User: The target is a type II toxin-antitoxin system RelE/ParE family toxin from Streptomycetaceae.

Target sequence: MRYGVVVEELAVEVMAELPSDQARKEVLALIESVRMDPRAWPDVRDPGAWEEIREAFGRRCWIQYMPHAGAIEVREIGWAG

Starting nanobody, numbered sequentially: QVQLVESGGGLVQPGGSLRLSCAASGFIKLGTILGWFRQDPGKEREFVAALEVLSGDTAYADSVKGRFTISRDNAKNTLYLQMNNPKPEDTAVYYCARGDAPSISGFPGNVEYWGQGTQVTVSS

Folding the sequences together gives this model.
Amino acid sequence: MRYGVVVEELAVEVMAELPSDQARKEVLALIESVRMDPRAWPDVRDPGAWEEIREAFGRRCWIQYMPHAGAIEVREIGWAG
Amino acid sequence: QVQLVESGGGLVQPGGSLRLSCAASGFIKLGTILGWFRQDPGKEREFVAALEVLSGDTAYADSVKGRFTISRDNAKNTLYLQMNNPKPEDTAVYYCARGDAPSISGFPGNVEYWGQGTQVTVSS
């Protein structure tokens, strides 16, 4: 199944503030890998939370996302490089 | 829901500057591209500039390269076109546009949403 990707506004802001085009490409590659297999990474929701939240890691970045029917929603993006 | 509202059009002298704004609402997706087109009466809309939101990639029509700059303020959900050194041939109605495409080069053929337009007139 092909998943769409929606990115929350605060995460879009992080994309714009990344230090280089290479950093943006690395985060986009991580997002693409999650789009291809949205449940490859474990559900990490807080105890008692209602909504599925997963965290995926690249070499120098991470994302938190929510899988939905037919889409993923990228909620947070981090850069460690 | 996507809404595009242009502002900032008006009269400008050759060699001056003008900045167009587009209040652009709606969720950002992988492949979301925002851009500007322009149109003279009786002619087809002409691509001016585009920005792919997540990558920051930009593209410009040859006629405006080096003079116009597209940018976006993410916090305000606003797309800009900075028009430096305008020429009389830049006179047109300018439209904000949005679409999804696999690459920025495909954007002119994949516009899904248009703004209402704002008139720019470059005096001679």

Advisor: All structures and outcomes here come from computation, not from experiment.

User: Hypothetically, would I28Y make this binder worse or better at binding the target?

Advisor: Far worse, by prediction. The binder's I28, in CDR1, forms a backbone hydrogen bond with target strand residue V7 and rests against helix residue V12. With tyrosine, no reliable complex emerges, perhaps because the ring is too bulky.

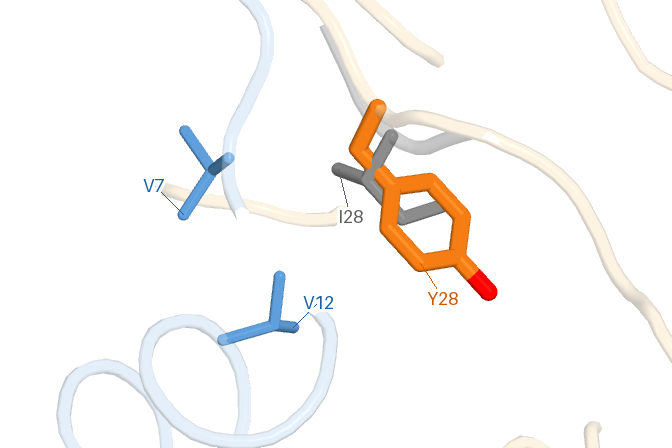
I28Y beside target V7 and V12, with the old side chain gray, the new one orange and target residues blue. Here and below, any dashes link polar atoms that lie close in one sampled model; a bond that most other predictions lack is treated as absent in the text.

User: Does K29F/V53Y/S55Y impair binding?

Advisor: Yes, predicted binding is severely impaired. In the parent sequence, K29 grazes target V5 and V6, while in CDR2, V53 brushes target V12 and S55 makes a hydrogen bond involving backbone with target R24. The added rings leave no dependable binding mode. Crowding is plausible, but no single swap can be blamed.

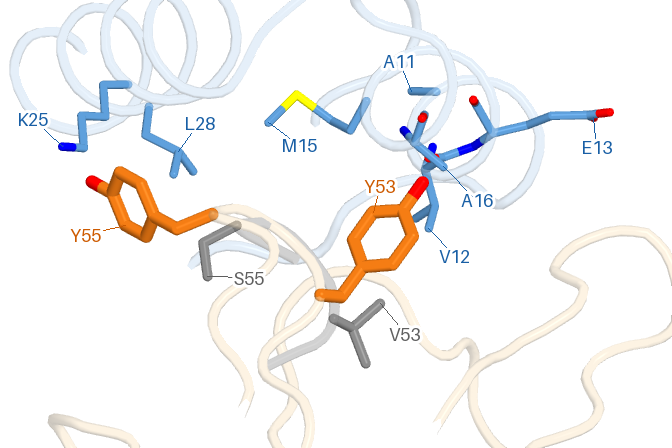
S55Y and V53Y laid onto the earlier pose, near target residues including V12, M15 and L28.

User: How should the F27V/L54V/S55N design rank against the parent sequence?

Advisor: Far below it in predicted binding. The binder's F27 lies against target V6, and L54 fills a hydrophobic patch of target V7, V12, M15 and L28. This design cannot be placed reliably. The shorter valines may leave gaps, and N55 may disturb the bond to target R24, but these effects cannot be separated.

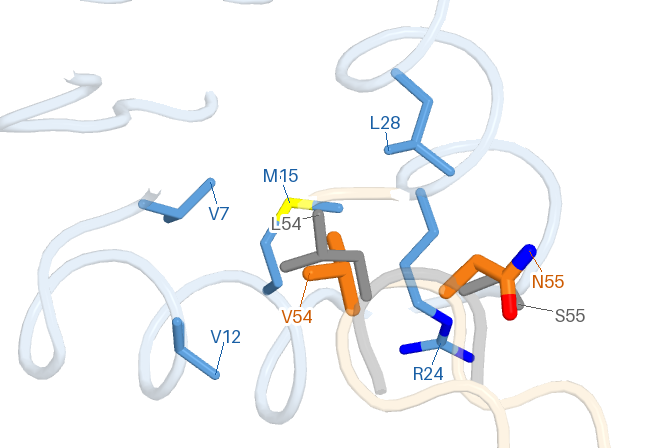
L54V and S55N laid onto the earlier pose, with target V7, V12, M15, R24 and L28.

User: Pick the word for L30V's binding: stronger or weaker?

Advisor: Stronger, as modelled. Both residues at this CDR1 position contact target V5 and pair with its backbone, so the contacts don't explain the gain. Valine favors extended backbone conformations, which may suit pairing with a strand. L30V joins the parent sequence.

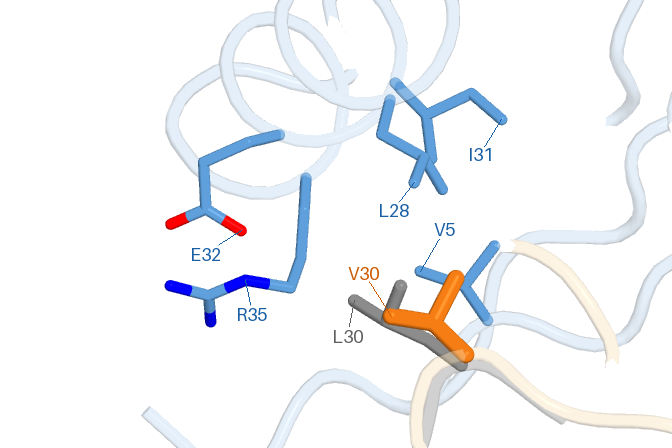
L30V with target V5, L28, I31, E32 and R35.

User: Would the I28L design outcompete the parent sequence for the target?

Advisor: No, it is expected to lose badly. Where isoleucine engages target V7 and V12, leucine yields no trustworthy arrangement. They are the same size, so isoleucine's branching next to the backbone may be what matters.

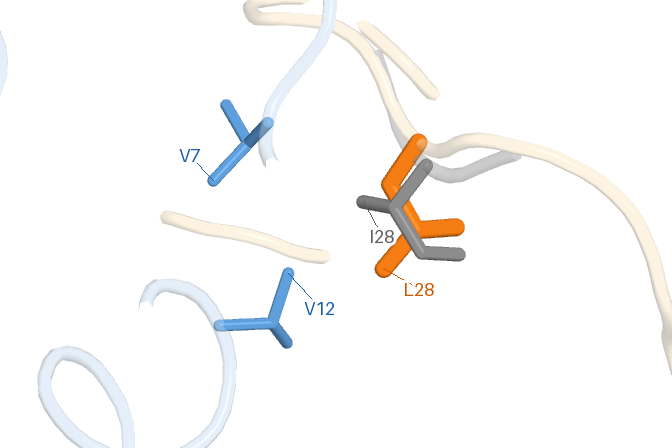
I28L beside target V7 and V12.

User: Can you tell me whether L54I damages the interface?

Advisor: Yes, predicted binding suffers greatly. The binder's L54 nestles among target V7, V12, M15 and L28, whereas the isoleucine version finds no convincing fit. Branching close to the backbone may be awkward in this patch.

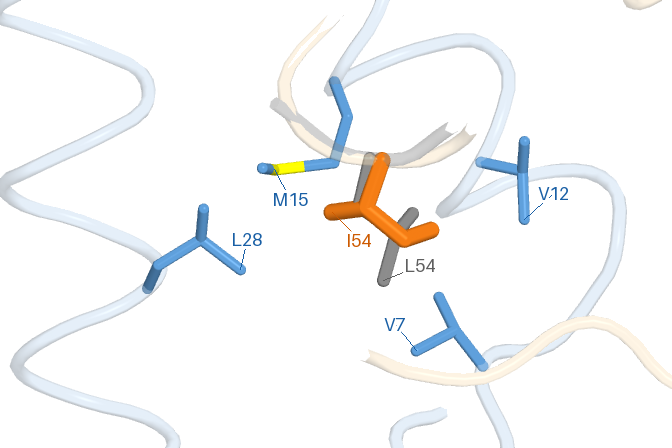
L54I laid onto the earlier pose, with target V7, V12, M15 and L28.

User: Would G56L make binding worse or better?

Advisor: Far better, according to the prediction. The CDR2 glycine only skims target helix residue R24, while leucine settles against it. Arginine has a hydrocarbon stretch beneath its charged tip, and covering that may explain the gain. G56L is carried forward alongside L30V.

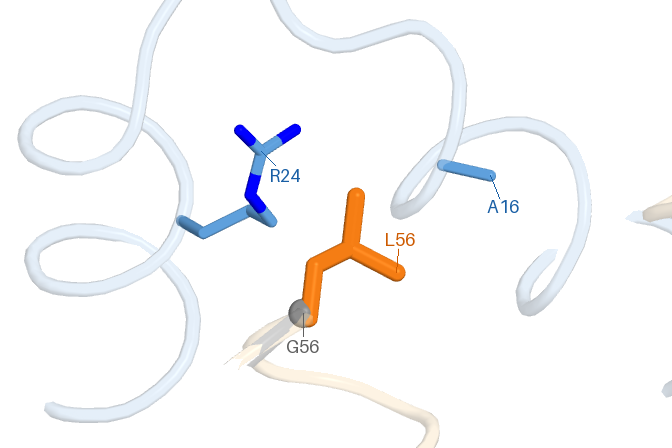
G56L with target A16 and R24.

User: Does F27P/I28P/V53P impair binding?

Advisor: Yes, heavily in the model, which finds no credible complex. In the parent sequence, F27 meets target V6, I28 engages V7 and V12, and V53 brushes V12. Proline restricts the backbone and lacks an amide hydrogen, so it could disrupt strand pairing, though no swap is isolated here.

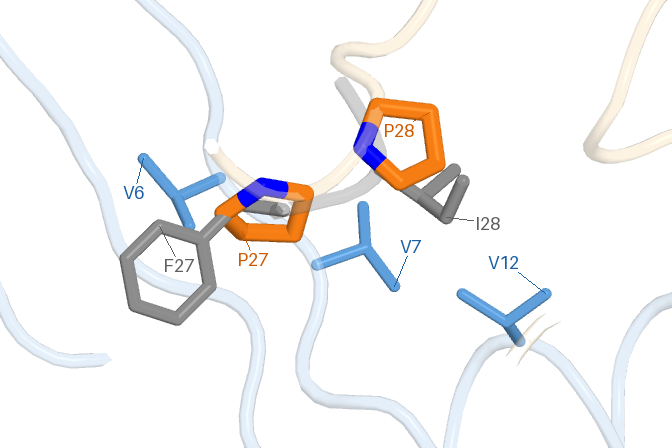
I28P and F27P with target V6, V7 and V12.

User: Where should the K29Y design rank against the parent sequence?

Advisor: About level in predicted binding. Tyrosine in this CDR1 position lies against target V5 and V6, which lysine hardly reaches. The fuller contact brings no clear benefit, so K29 stays.

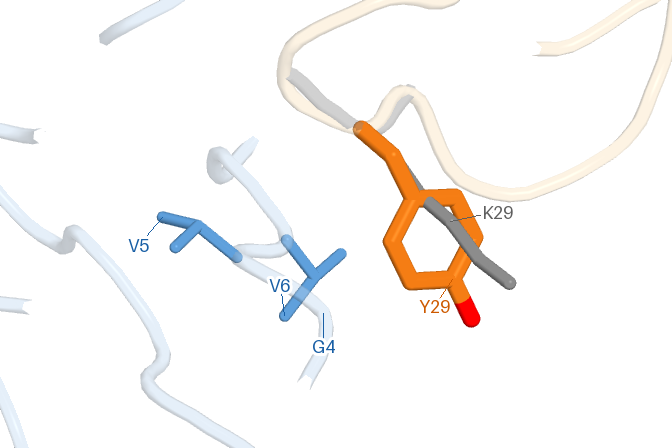
K29Y with target G4, V5 and V6.

User: Is binding stronger or weaker with V53D?

Advisor: Much weaker, as computed. The binder's V53 has only glancing contact with target V12, yet aspartate leaves the binding mode unresolved. A charge may be costly beside this hydrophobic surface, or valine may help shape CDR2.

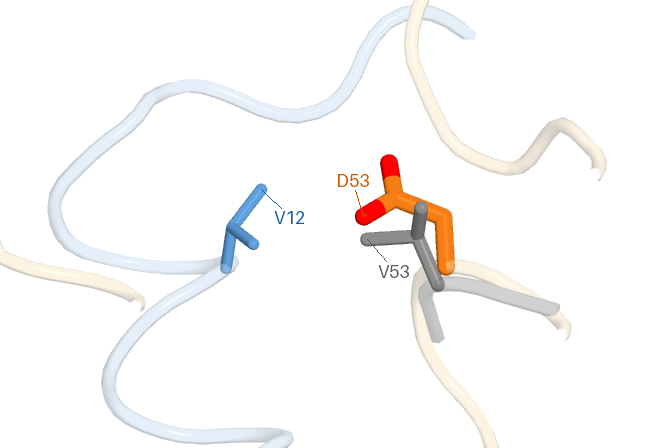
V53D laid onto the earlier pose, beside target V12.

User: Would the K29V design outcompete the parent sequence?

Advisor: Plausibly not; the predictions look evenly matched. Like tyrosine, valine makes fuller contact with target V5 and V6 than lysine does. Binder position 29 seems tolerant of quite different side chains, and the parent sequence is unchanged.

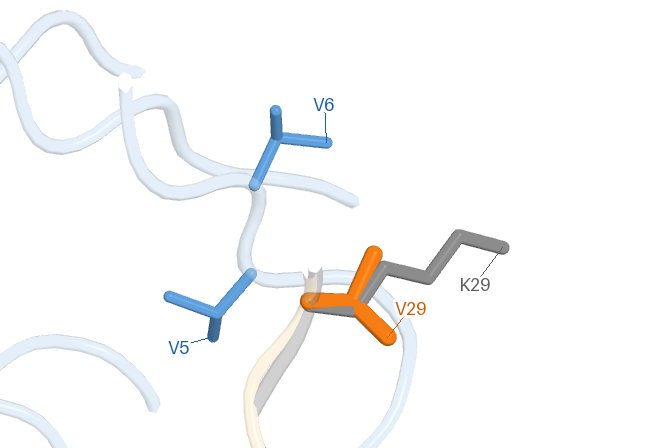
K29V with target V5 and V6.

User: Can you tell whether L54M damages the interface?

Advisor: Binding is predicted to hold at about the same level. Methionine keeps contact with target V7, M15 and L28 but loses V12, while the binder's V30 now reaches target L28. Its flexible chain, unbranched near the backbone like leucine's, may adapt where isoleucine's cannot. L54 stays.

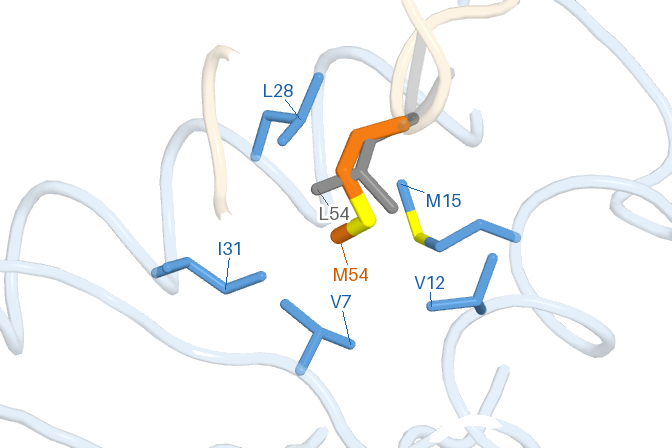
L54M with target V7, V12, M15, L28 and I31.

User: Hypothetically, is the binder worse or better with V30E?

Advisor: Far worse in the prediction. Glutamate preserves valine's backbone bond and contact with target V5, and adds a salt bridge to target R35, but it also sits near the like-charged target E32. Repulsion and the cost of partly burying a charge may outweigh that bridge.

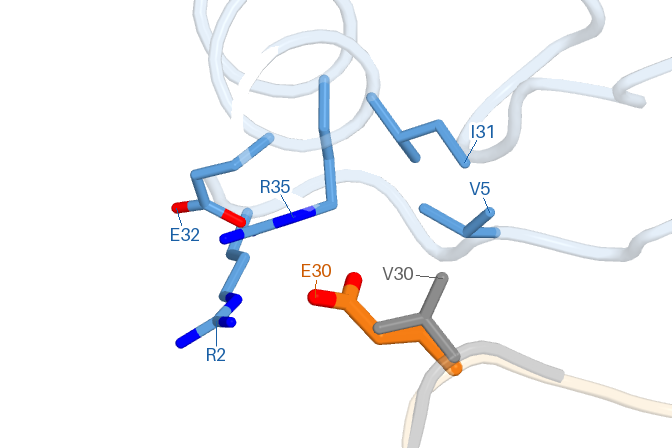
V30E with target R2, V5, I31, E32 and R35.

User: Does F27Y/I28L/K29R impair binding?

Advisor: Yes, computed binding drops sharply. The binder's Y27 still meets target V6, L28 retains the links to V7 and V12, and R29 leans on V6. However, framework residue N77 loses its hydrogen bond to target E9. I28L is a suspect, given its poor result alone, but the other swaps may contribute.

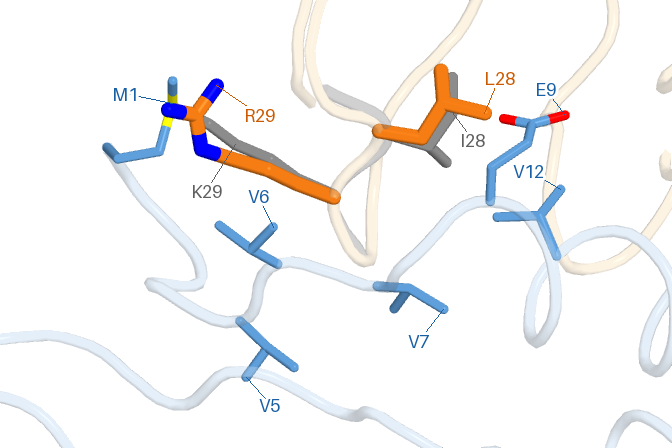
I28L and K29R with target residues including V6, V7, E9 and V12.

User: How should the L56W design rank against the parent sequence?

Advisor: Far below it, by prediction. Tryptophan keeps leucine's contact with target R24 and also reaches target A16, so lost contacts don't explain the drop. The large, rigid ring may fit poorly where a medium side chain sits comfortably.

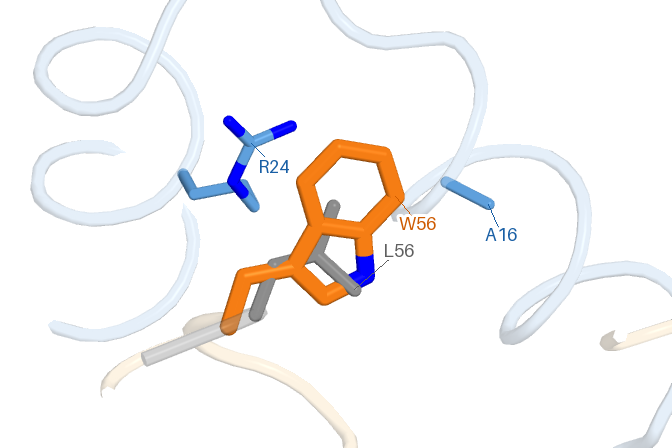
L56W with target A16 and R24.

User: Stronger or weaker binding for K29Y/D100L/P102D?

Advisor: Stronger, as modelled, and all these swaps are kept. The binder's Y29 again lies against target V5 and V6. In CDR3, neither D100 nor L100 touches the target consistently, and D102 just grazes target R2, which P102 does not steadily reach. Since K29Y alone is neutral, the CDR3 swaps or the combination probably matter. Attraction to R2 is possible, but the contacts don't settle the cause.

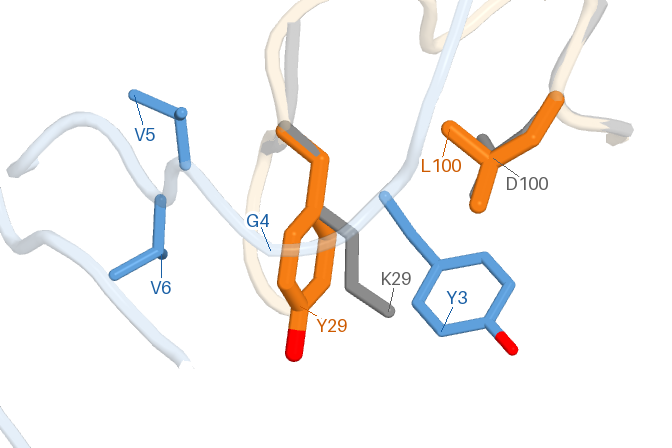
K29Y and D100L with target Y3, G4, V5 and V6.

User: Which design is best overall?

Advisor: The one carrying K29Y/L30V/G56L/D100L/P102D. It has a confidently modelled interface and is predicted to bind far better than the starting nanobody.

Final sequence: QVQLVESGGGLVQPGGSLRLSCAASGFIYVGTILGWFRQDPGKEREFVAALEVLSLDTAYADSVKGRFTISRDNAKNTLYLQMNNPKPEDTAVYYCARGLADSISGFPGNVEYWGQGTQVTVSS

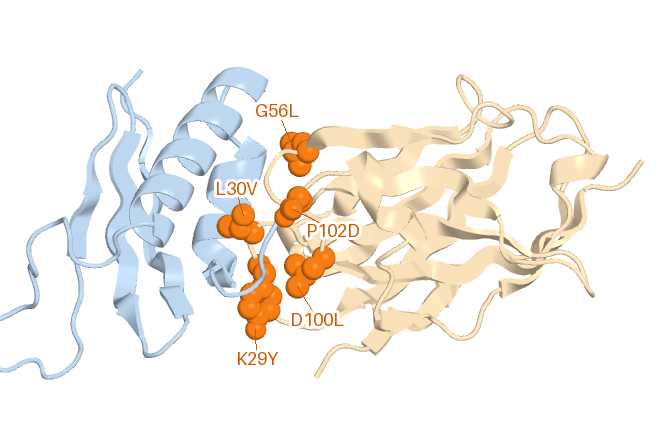
The final complex, with the target pale blue, the binder pale orange and side chains that differ from the start as orange spheres.

User: What does this target want from a binder?

Advisor: The predictions favor a CDR1 that pairs with the target's V5 to V7 strand, using isoleucine at 28 and valine at 30, both hydrophobic and branched next to the backbone. F27 covers target V6, while position 29 accepts lysine, tyrosine or valine.

In CDR2, they favor leucine or methionine at 54 for the patch around target V7, M15 and L28, and a medium hydrophobic side chain, leucine, at 56 against target R24. The best design also keeps V53, the hydrogen bonds from S55 to target R24 and from N77 to target E9, and the CDR3 pair L100 and D102, whose role is uncertain.

They disfavor glutamate at 30, aspartate at 53, large rings at 28 or 56, and exchanging leucine and isoleucine at 28 or 54. Proline in the pairing strand also looks risky, though it appears only in combination. Side-chain shape seems to matter more here than simply adding contacts.